A lone tryptophan marks one end of the binding site on bacterial RNA polymerase subunit sigma-24, a surface where leucines lie among acidic and basic side chains. The binder is a 64-residue miniprotein with two helices. All structures and binding outcomes described here are computed rather than measured.

Target sequence: MNDAEIVRRVLAGDVNAYALLVDSHGVRLLGVISRHVPPDRAAEVAHETFVRAFEKLGTYRAESPFGHWLVRIALRRCSDYWREKARRRETVFSALGPETMDWIESIPSEASLDGLDDLAEKNEAGTLLDWALGQLAPDDRVVLTMTHMDGQALAEVAELMGWSVAKVKVRSFRARRKLRAVLGRLLDR

Starting binder: MPPQDAFLSRPTLKKIYEAFDGWLSTFDAIDENDVDVSREEKRQVWRNAIKELQKLIEEARAAQ

This is the structural model for those sequences.
Amino acid sequence: MNDAEIVRRVLAGDVNAYALLVDSHGVRLLGVISRHVPPDRAAEVAHETFVRAFEKLGTYRAESPFGHWLVRIALRRCSDYWREKARRRETVFSALGPETMDWIESIPSEASLDGLDDLAEKNEAGTLLDWALGQLAPDDRVVLTMTHMDGQALAEVAELMGWSVAKVKVRSFRARRKLRAVLGRLLDR
Amino acid sequence: MPPQDAFLSRPTLKKIYEAFDGWLSTFDAIDENDVDVSREEKRQVWRNAIKELQKLIEEARAAQ
Repeated sequence: MNDAEIVRRVLAGDVNAYALLVDSHGVRLLGVISRHVPPDRAAEVAHETFVRAFEKLGTYRAESPFGHWLVRIALRRCSDYWREKARRRETVFSALGPETMDWIESIPSEASLDGLDDLAEKNEAGTLLDWALGQLAPDDRVVLTMTHMDGQALAEVAELMGWSVAKVKVRSFRARRKLRAVLGRLLDR
Repeated sequence: MPPQDAFLSRPTLKKIYEAFDGWLSTFDAIDENDVDVSREEKRQVWRNAIKELQKLIEEARAAQ
């Protein structure tokens, strides 16, 4: 059963079928999120992403893979995290039912090691870069992480952010300038 | 505040800044010239940059 078929089942009222999407995409989604927020927050953001995706499921058009659509929602949630928005209300989880919640929480954190390991703070260089990225505005951080660290094509980033490719280039250039300024302040000591 | 272990000497901080600047300048050039770079190649540039930065920090620690 492909993702589009599962989505149709969920929209027709078989909400328990949503667990199939969570199972199919959870590990990869957690890996993507952990590259954009602190690792100890990644599971929470993944949880919120699946809740938000469920709320927006009726807007999904099978013009692109469900996984790509889902990552778009995830990256927006990562950007929102850095803007220090309030946590989602617990009442949204009740719409998915307790069985779905139990399944989401059962996604093993070890199963995402492939996606988490390269960005985890393992050394002083990673710590310094994380600090510097943390000084940037959320959109600047997200654009840099998507284009420089995750390696996404400018067209992919443009589609995810709802920008033109030209805007992605301009924003990337400005984000790089800001990161240089942050790092340059270390030299002023 | 920068990480507390960033008490490195000014010459070492300058080397670290130059390594960062090199990494960022690679992407300036990619964007300015519309260079076709695969996702994995961009990730490898990132990995190489982090390895270089870590080496610089370790060398500075060993000198002190």

Each mutant is compared with the parent sequence, the best design up to that point. Its mutations carry forward only if predicted binding improves.

## M1R and D21E

After M1R and D21E, the binder is predicted to bind as before. Its first residue hydrogen bonds to target Trp131 through the backbone, which arginine does too. In helix 1, Glu21 keeps the salt bridge to target Arg180 and also lies against it, while binder Ser25 loses its hydrogen bond to that arginine.

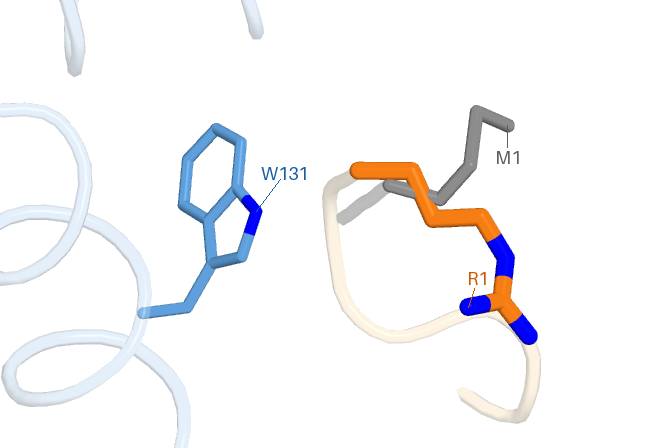
M1R beside target Trp131, with the old side chain in gray, the new one in orange and the target in blue. Throughout, dashed lines are the polar contacts of just the one model drawn; only those that persist from model to model count as bonds in the text.

## R10Q

The modeled R10Q mutation appears to impair binding. This helix 1 position still rests against target Leu187, but its hydrogen bond moves from the backbone of Leu187 to that of Leu186. So small a rearrangement does not clearly explain the decline.

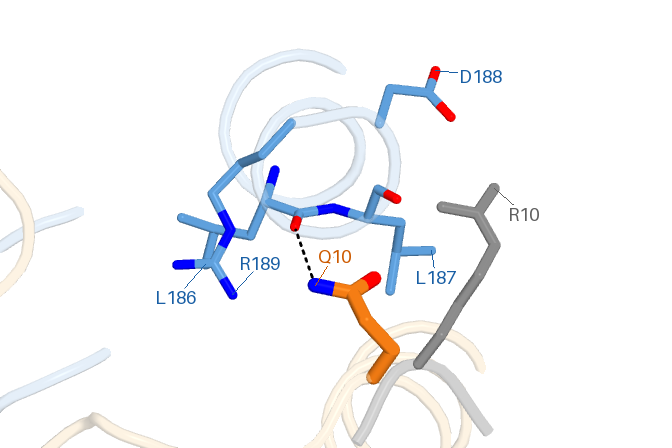
R10Q with target Leu186, Leu187, Asp188 and Arg189.

## Y17W

With Y17W, the binder is predicted to grip the target less well. Tyr17 in helix 1 lies across target Arg180, Leu183, Gly184 and Leu187. Tryptophan adds a hydrogen bond to the Arg180 backbone but packs against only the leucines, suggesting that its larger ring fits poorly over the glycine.

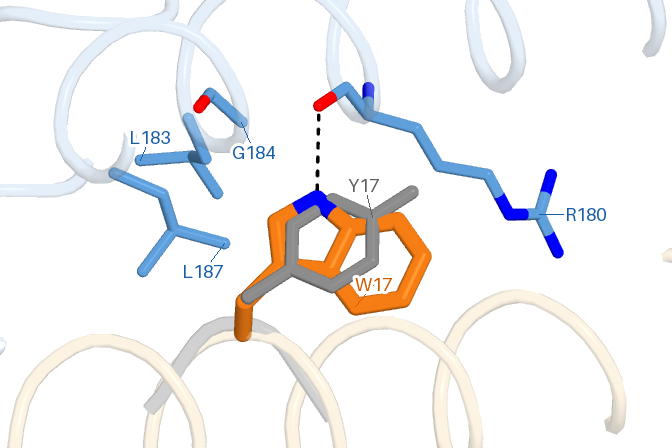
Y17W with target Arg180, Leu183, Gly184 and Leu187.

## F27L and I57N

For the F27L and I57N mutant, predicted binding strength shrinks sharply. Leu27 in helix 1 still meets target His148 and Arg176, whereas polar Asn57 in helix 2 leaves target Glu124 and Ala125 for Asn123. The binder shifts, and its Gln54 loses a hydrogen bond to the Glu124 backbone. Either mutation could be responsible.

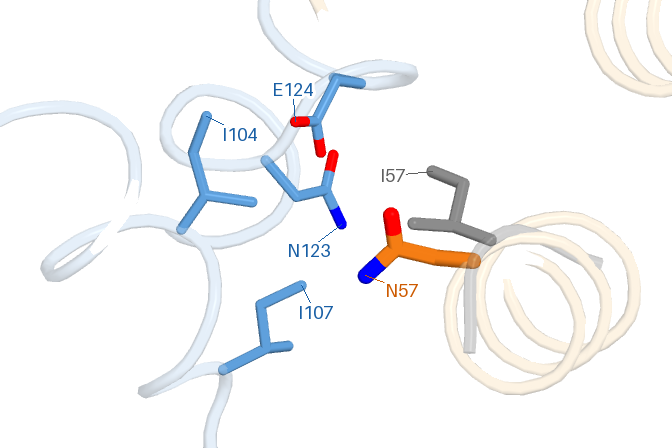
I57N near target Asn123 and Glu124, with the old binder overlaid on the new pose.

## R39D and L53M

After R39D and L53M, the binder is expected to bind far more loosely. Arg39 in helix 2 forms a salt bridge with target Asp150 and hydrogen bonds to its backbone. Aspartate loses both links, while binder Met53 makes fuller contact with target Ala125. Reversing the charge near an acid is the plausible cause, although the pair does not isolate it.

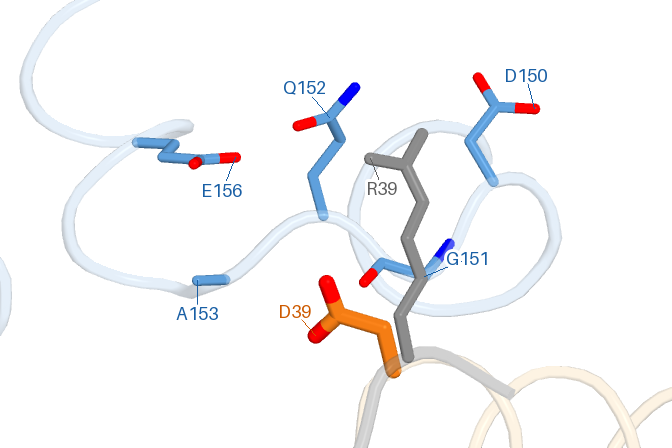
R39D with target Asp150, Gly151, Gln152 and Glu156.

## P2K and R39V

Modeled together, P2K and R39V appear to impair binding severely. Binder Lys2 keeps proline's contact with target Trp131 but not with Leu186. Binder Val39, lacking a polar side chain, retains target Gly151 and loses Asp150, and the binder changes position. Both losses may contribute.

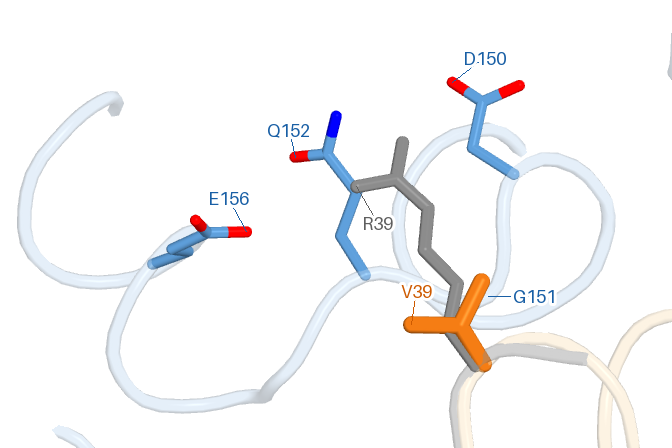
R39V with target Asp150, Gly151, Gln152 and Glu156.

## K14F

With K14F, the binder is expected to hold the target more weakly. Lys14 in helix 1 only grazes target Leu187, whereas phenylalanine settles against it. The added nonpolar contact looks favorable, so the contacts leave this result unexplained.

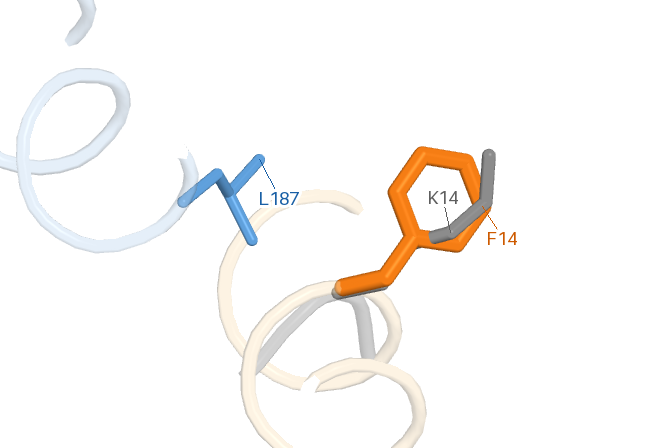
K14F beside target Leu187.

## I57V

For the I57V mutant, predicted binding strength persists. Valine, one carbon smaller, keeps helix 2 against target Glu124 but no longer reaches Ala125. That second contact seems dispensable.

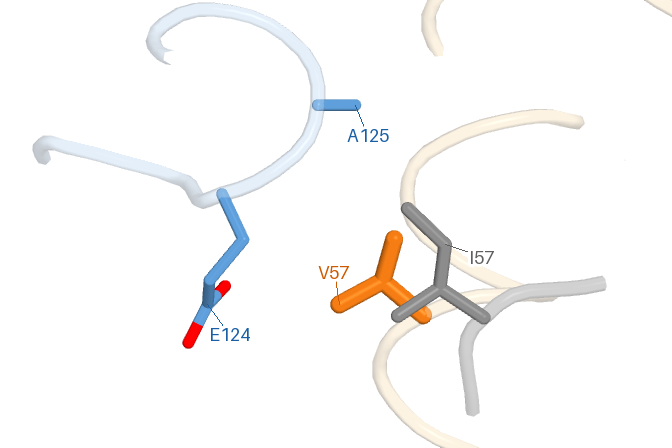
I57V with target Glu124 and Ala125.

## F27Y

After F27Y, the binder is predicted to bind much more loosely. The ring still lies against target His148 and Arg176, but binder Arg39 and Arg43 both lose their salt bridges to target Asp150. The added hydroxyl may be hard to accommodate, disturbing the neighboring interface.

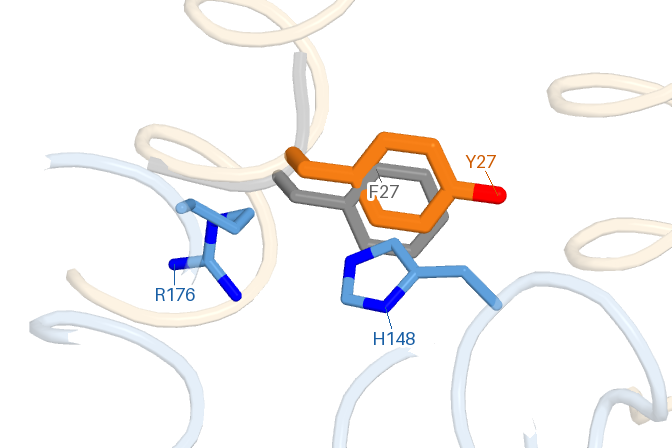
F27Y with target His148 and Arg176, the old binder overlaid on the new pose.

## D34A and R61E

The mutant modeled here carries D34A and R61E, and it appears to bind less well. Alanine removes the salt bridge from the binder's central loop to target Lys169. In helix 2, Glu61 replaces a salt bridge to target Glu124 with a close pair of negative charges. Either electrostatic change could account for the decline.

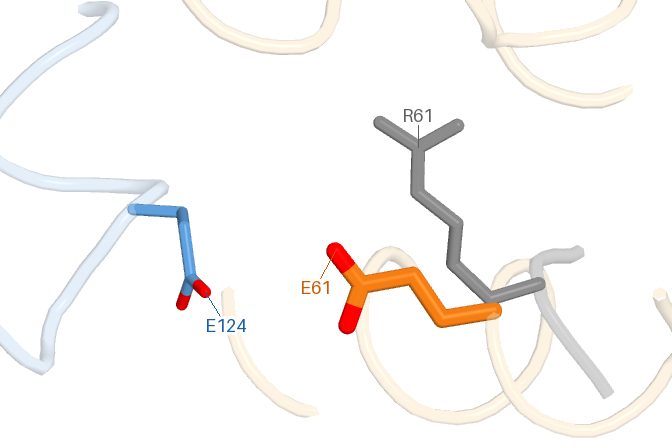
R61E beside target Glu124.

## D34E

With D34E, the predicted grip on the target is about the same. Glutamate preserves the salt bridge to target Lys169, and the loop apparently accommodates the longer acid.

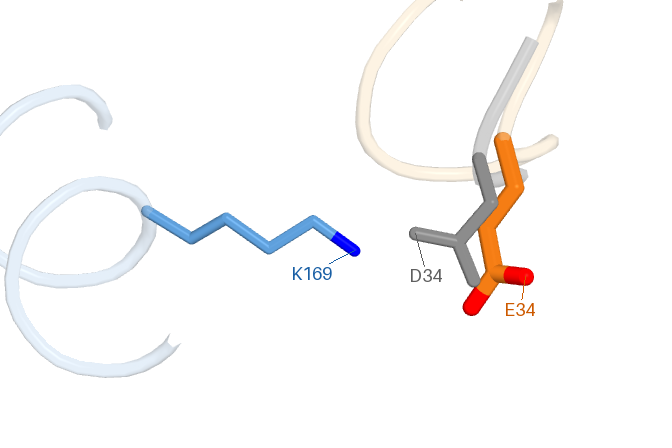
D34E beside target Lys169.

## R39K

For the R39K mutant, computed binding strength falls. Lysine still touches target Asp150 and Gly151, but forms neither the salt bridge nor the backbone hydrogen bond, and binder Arg43 also loses its bridge to Asp150. Positive charge alone seems insufficient, perhaps because arginine offers more reach and more hydrogen bond donors.

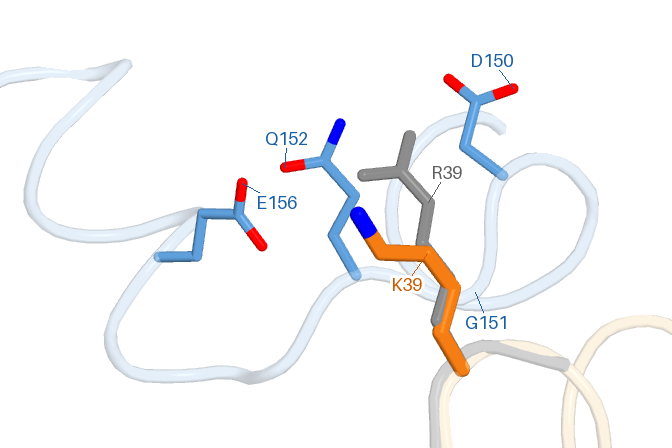
R39K with target Asp150, Gly151, Gln152 and Glu156.

## K14Q and W46F

After K14Q and W46F, the binder is predicted to bind more tightly. Gln14 in helix 1 rests against target Leu187, which lysine only brushes. Phe46 in helix 2 keeps tryptophan's contacts with target Leu129 and Met149, and the smaller ring may fit this nonpolar patch more easily. Neither mutation can be credited alone, and both enter the parent sequence.

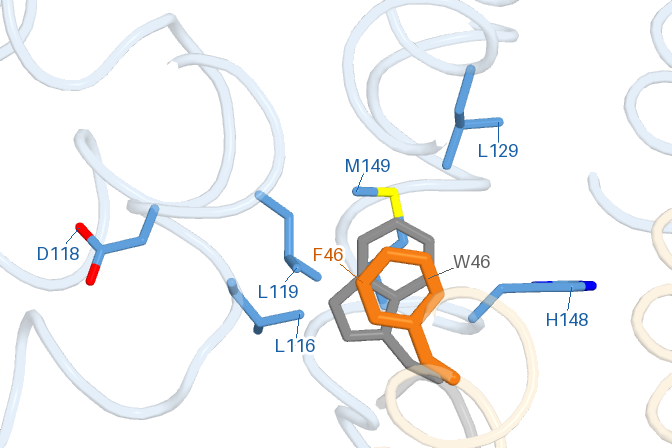
W46F among target Leu119, Leu129, His148 and Met149.

## R10P

In the model, R10P appears to leave binding unaffected. Proline gives up both the packing against target Leu187 and the hydrogen bond to its backbone. These contacts seem unnecessary in this parent sequence, and they do not explain why glutamine fares worse in the earlier one.

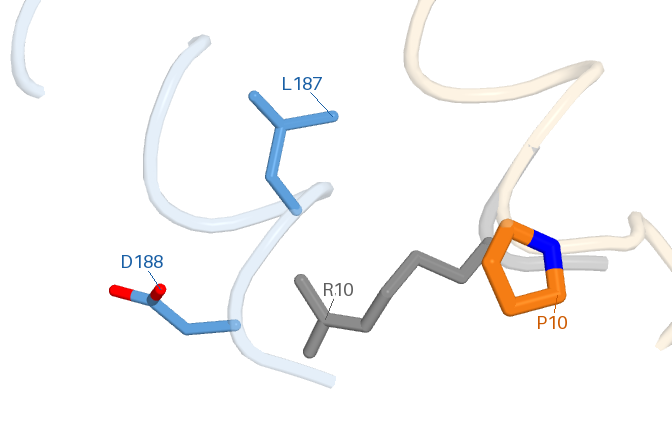
R10P with target Leu187 and Asp188.

## I50A and L53Y

With I50A and L53Y, the binder is predicted to hold on about as well. In helix 2, position 50 trades target Ala125 for Glu124, while the larger Tyr53 reaches target Glu124 and Leu128. Binder Trp23 gains a hydrogen bond to the backbone of target His148, but binder Phe20 loses Leu128. The gains and losses may cancel.

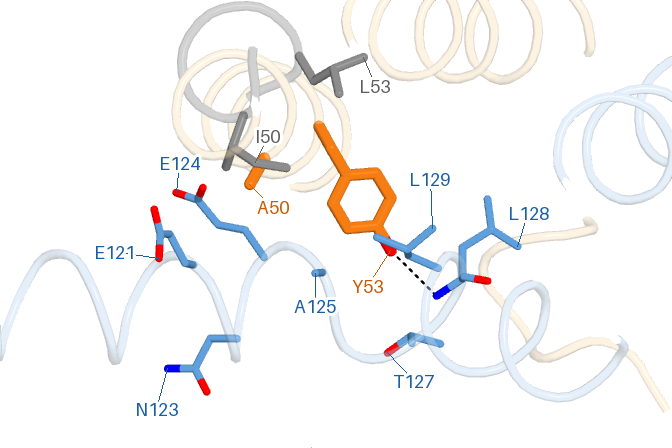
I50A and L53Y with target Glu124, Ala125 and Leu128.

## M1V

For the M1V mutant, expected binding strength holds steady. The binder shifts, and valine only skims target Trp131, without the earlier backbone hydrogen bond. That bond probably contributes little.

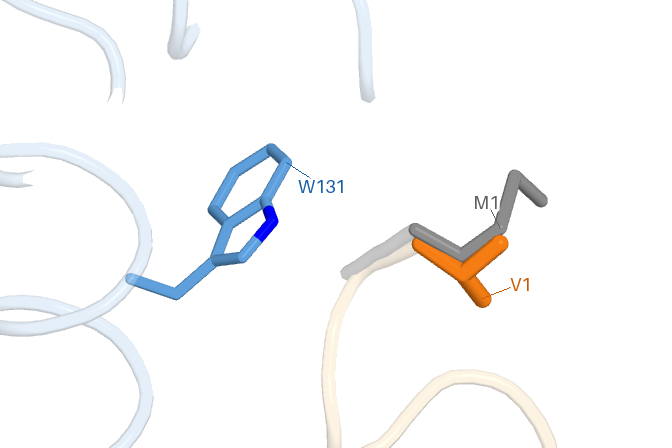
M1V near target Trp131, with the old binder overlaid on the new pose.

## D34G and D36P

After D34G and D36P, the binder is expected to bind far more weakly. Gly34 loses the salt bridge to target Lys169, while binder position 36 has no lasting target contact before or after. Flexible glycine and rigid proline may also reshape the loop between the helices, but their effects cannot be separated.

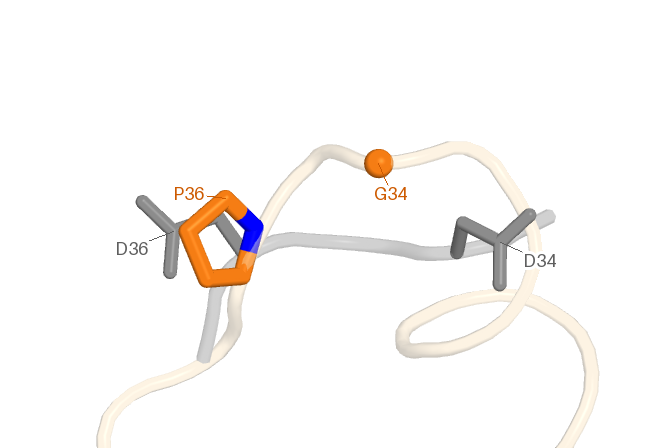
D34G and D36P, with the old binder overlaid on the new pose.

## D5F

The modeled D5F mutation appears to enhance binding. Asp5, in the binder's N-terminal loop, makes no stable target contact in the parent sequence, whereas phenylalanine lies against target Glu124, Thr127 and Leu128. Binder Met1 also comes to rest on target Trp131 and Leu186. Covering nonpolar surface and removing an acid near Glu124 may both help, and D5F is retained.

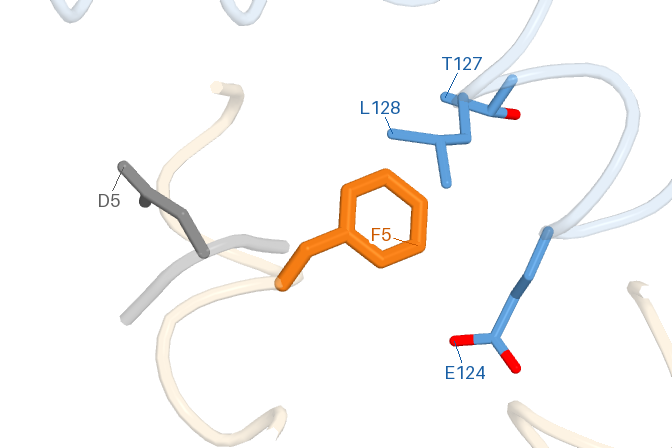
D5F with target Glu124, Thr127 and Leu128, the old binder overlaid on the new pose.

## What the predictions favor

The best design combines D5F, K14Q and W46F. It is predicted to bind far better than the starting binder, and its interface is modeled with confidence.

Final binder: MPPQFAFLSRPTLQKIYEAFDGWLSTFDAIDENDVDVSREEKRQVFRNAIKELQKLIEEARAAQ

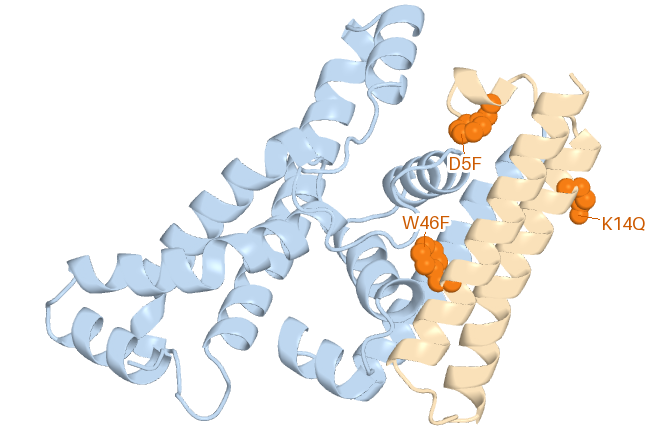
The final complex, with the target in pale blue, the binder in pale orange and the side chains changed by D5F, K14Q and W46F as orange spheres.

The predictions favor well-fitted aromatic rings over the target's nonpolar patches: binder Phe5 on Leu128, Tyr17 across Leu183, Gly184 and Leu187, and Phe46 on Leu129 and Met149, the last tested only alongside binder Gln14. Binder Phe27 belongs against target His148 and Arg176. The binder's Phe20, Trp23 and Leu24 complete this core, although no mutant tests them.

Around the core, the models favor arginine at binder position 39, hydrogen bonded to the backbone of target Asp150. Either acid serves at binder positions 21 and 34, facing target Arg180 and Lys169, and binder Arg61 complements target Glu124, though the charges at 34 and 61 are removed only in double mutants. Binder position 1 is tolerant, and position 57 accepts isoleucine or valine.

The predictions argue against replacing binder Arg39, enlarging Tyr17, adding a hydroxyl to Phe27, or introducing Gln10 or Phe14. They also disfavor the pairs F27L with I57N, D34A with R61E, and D34G with D36P.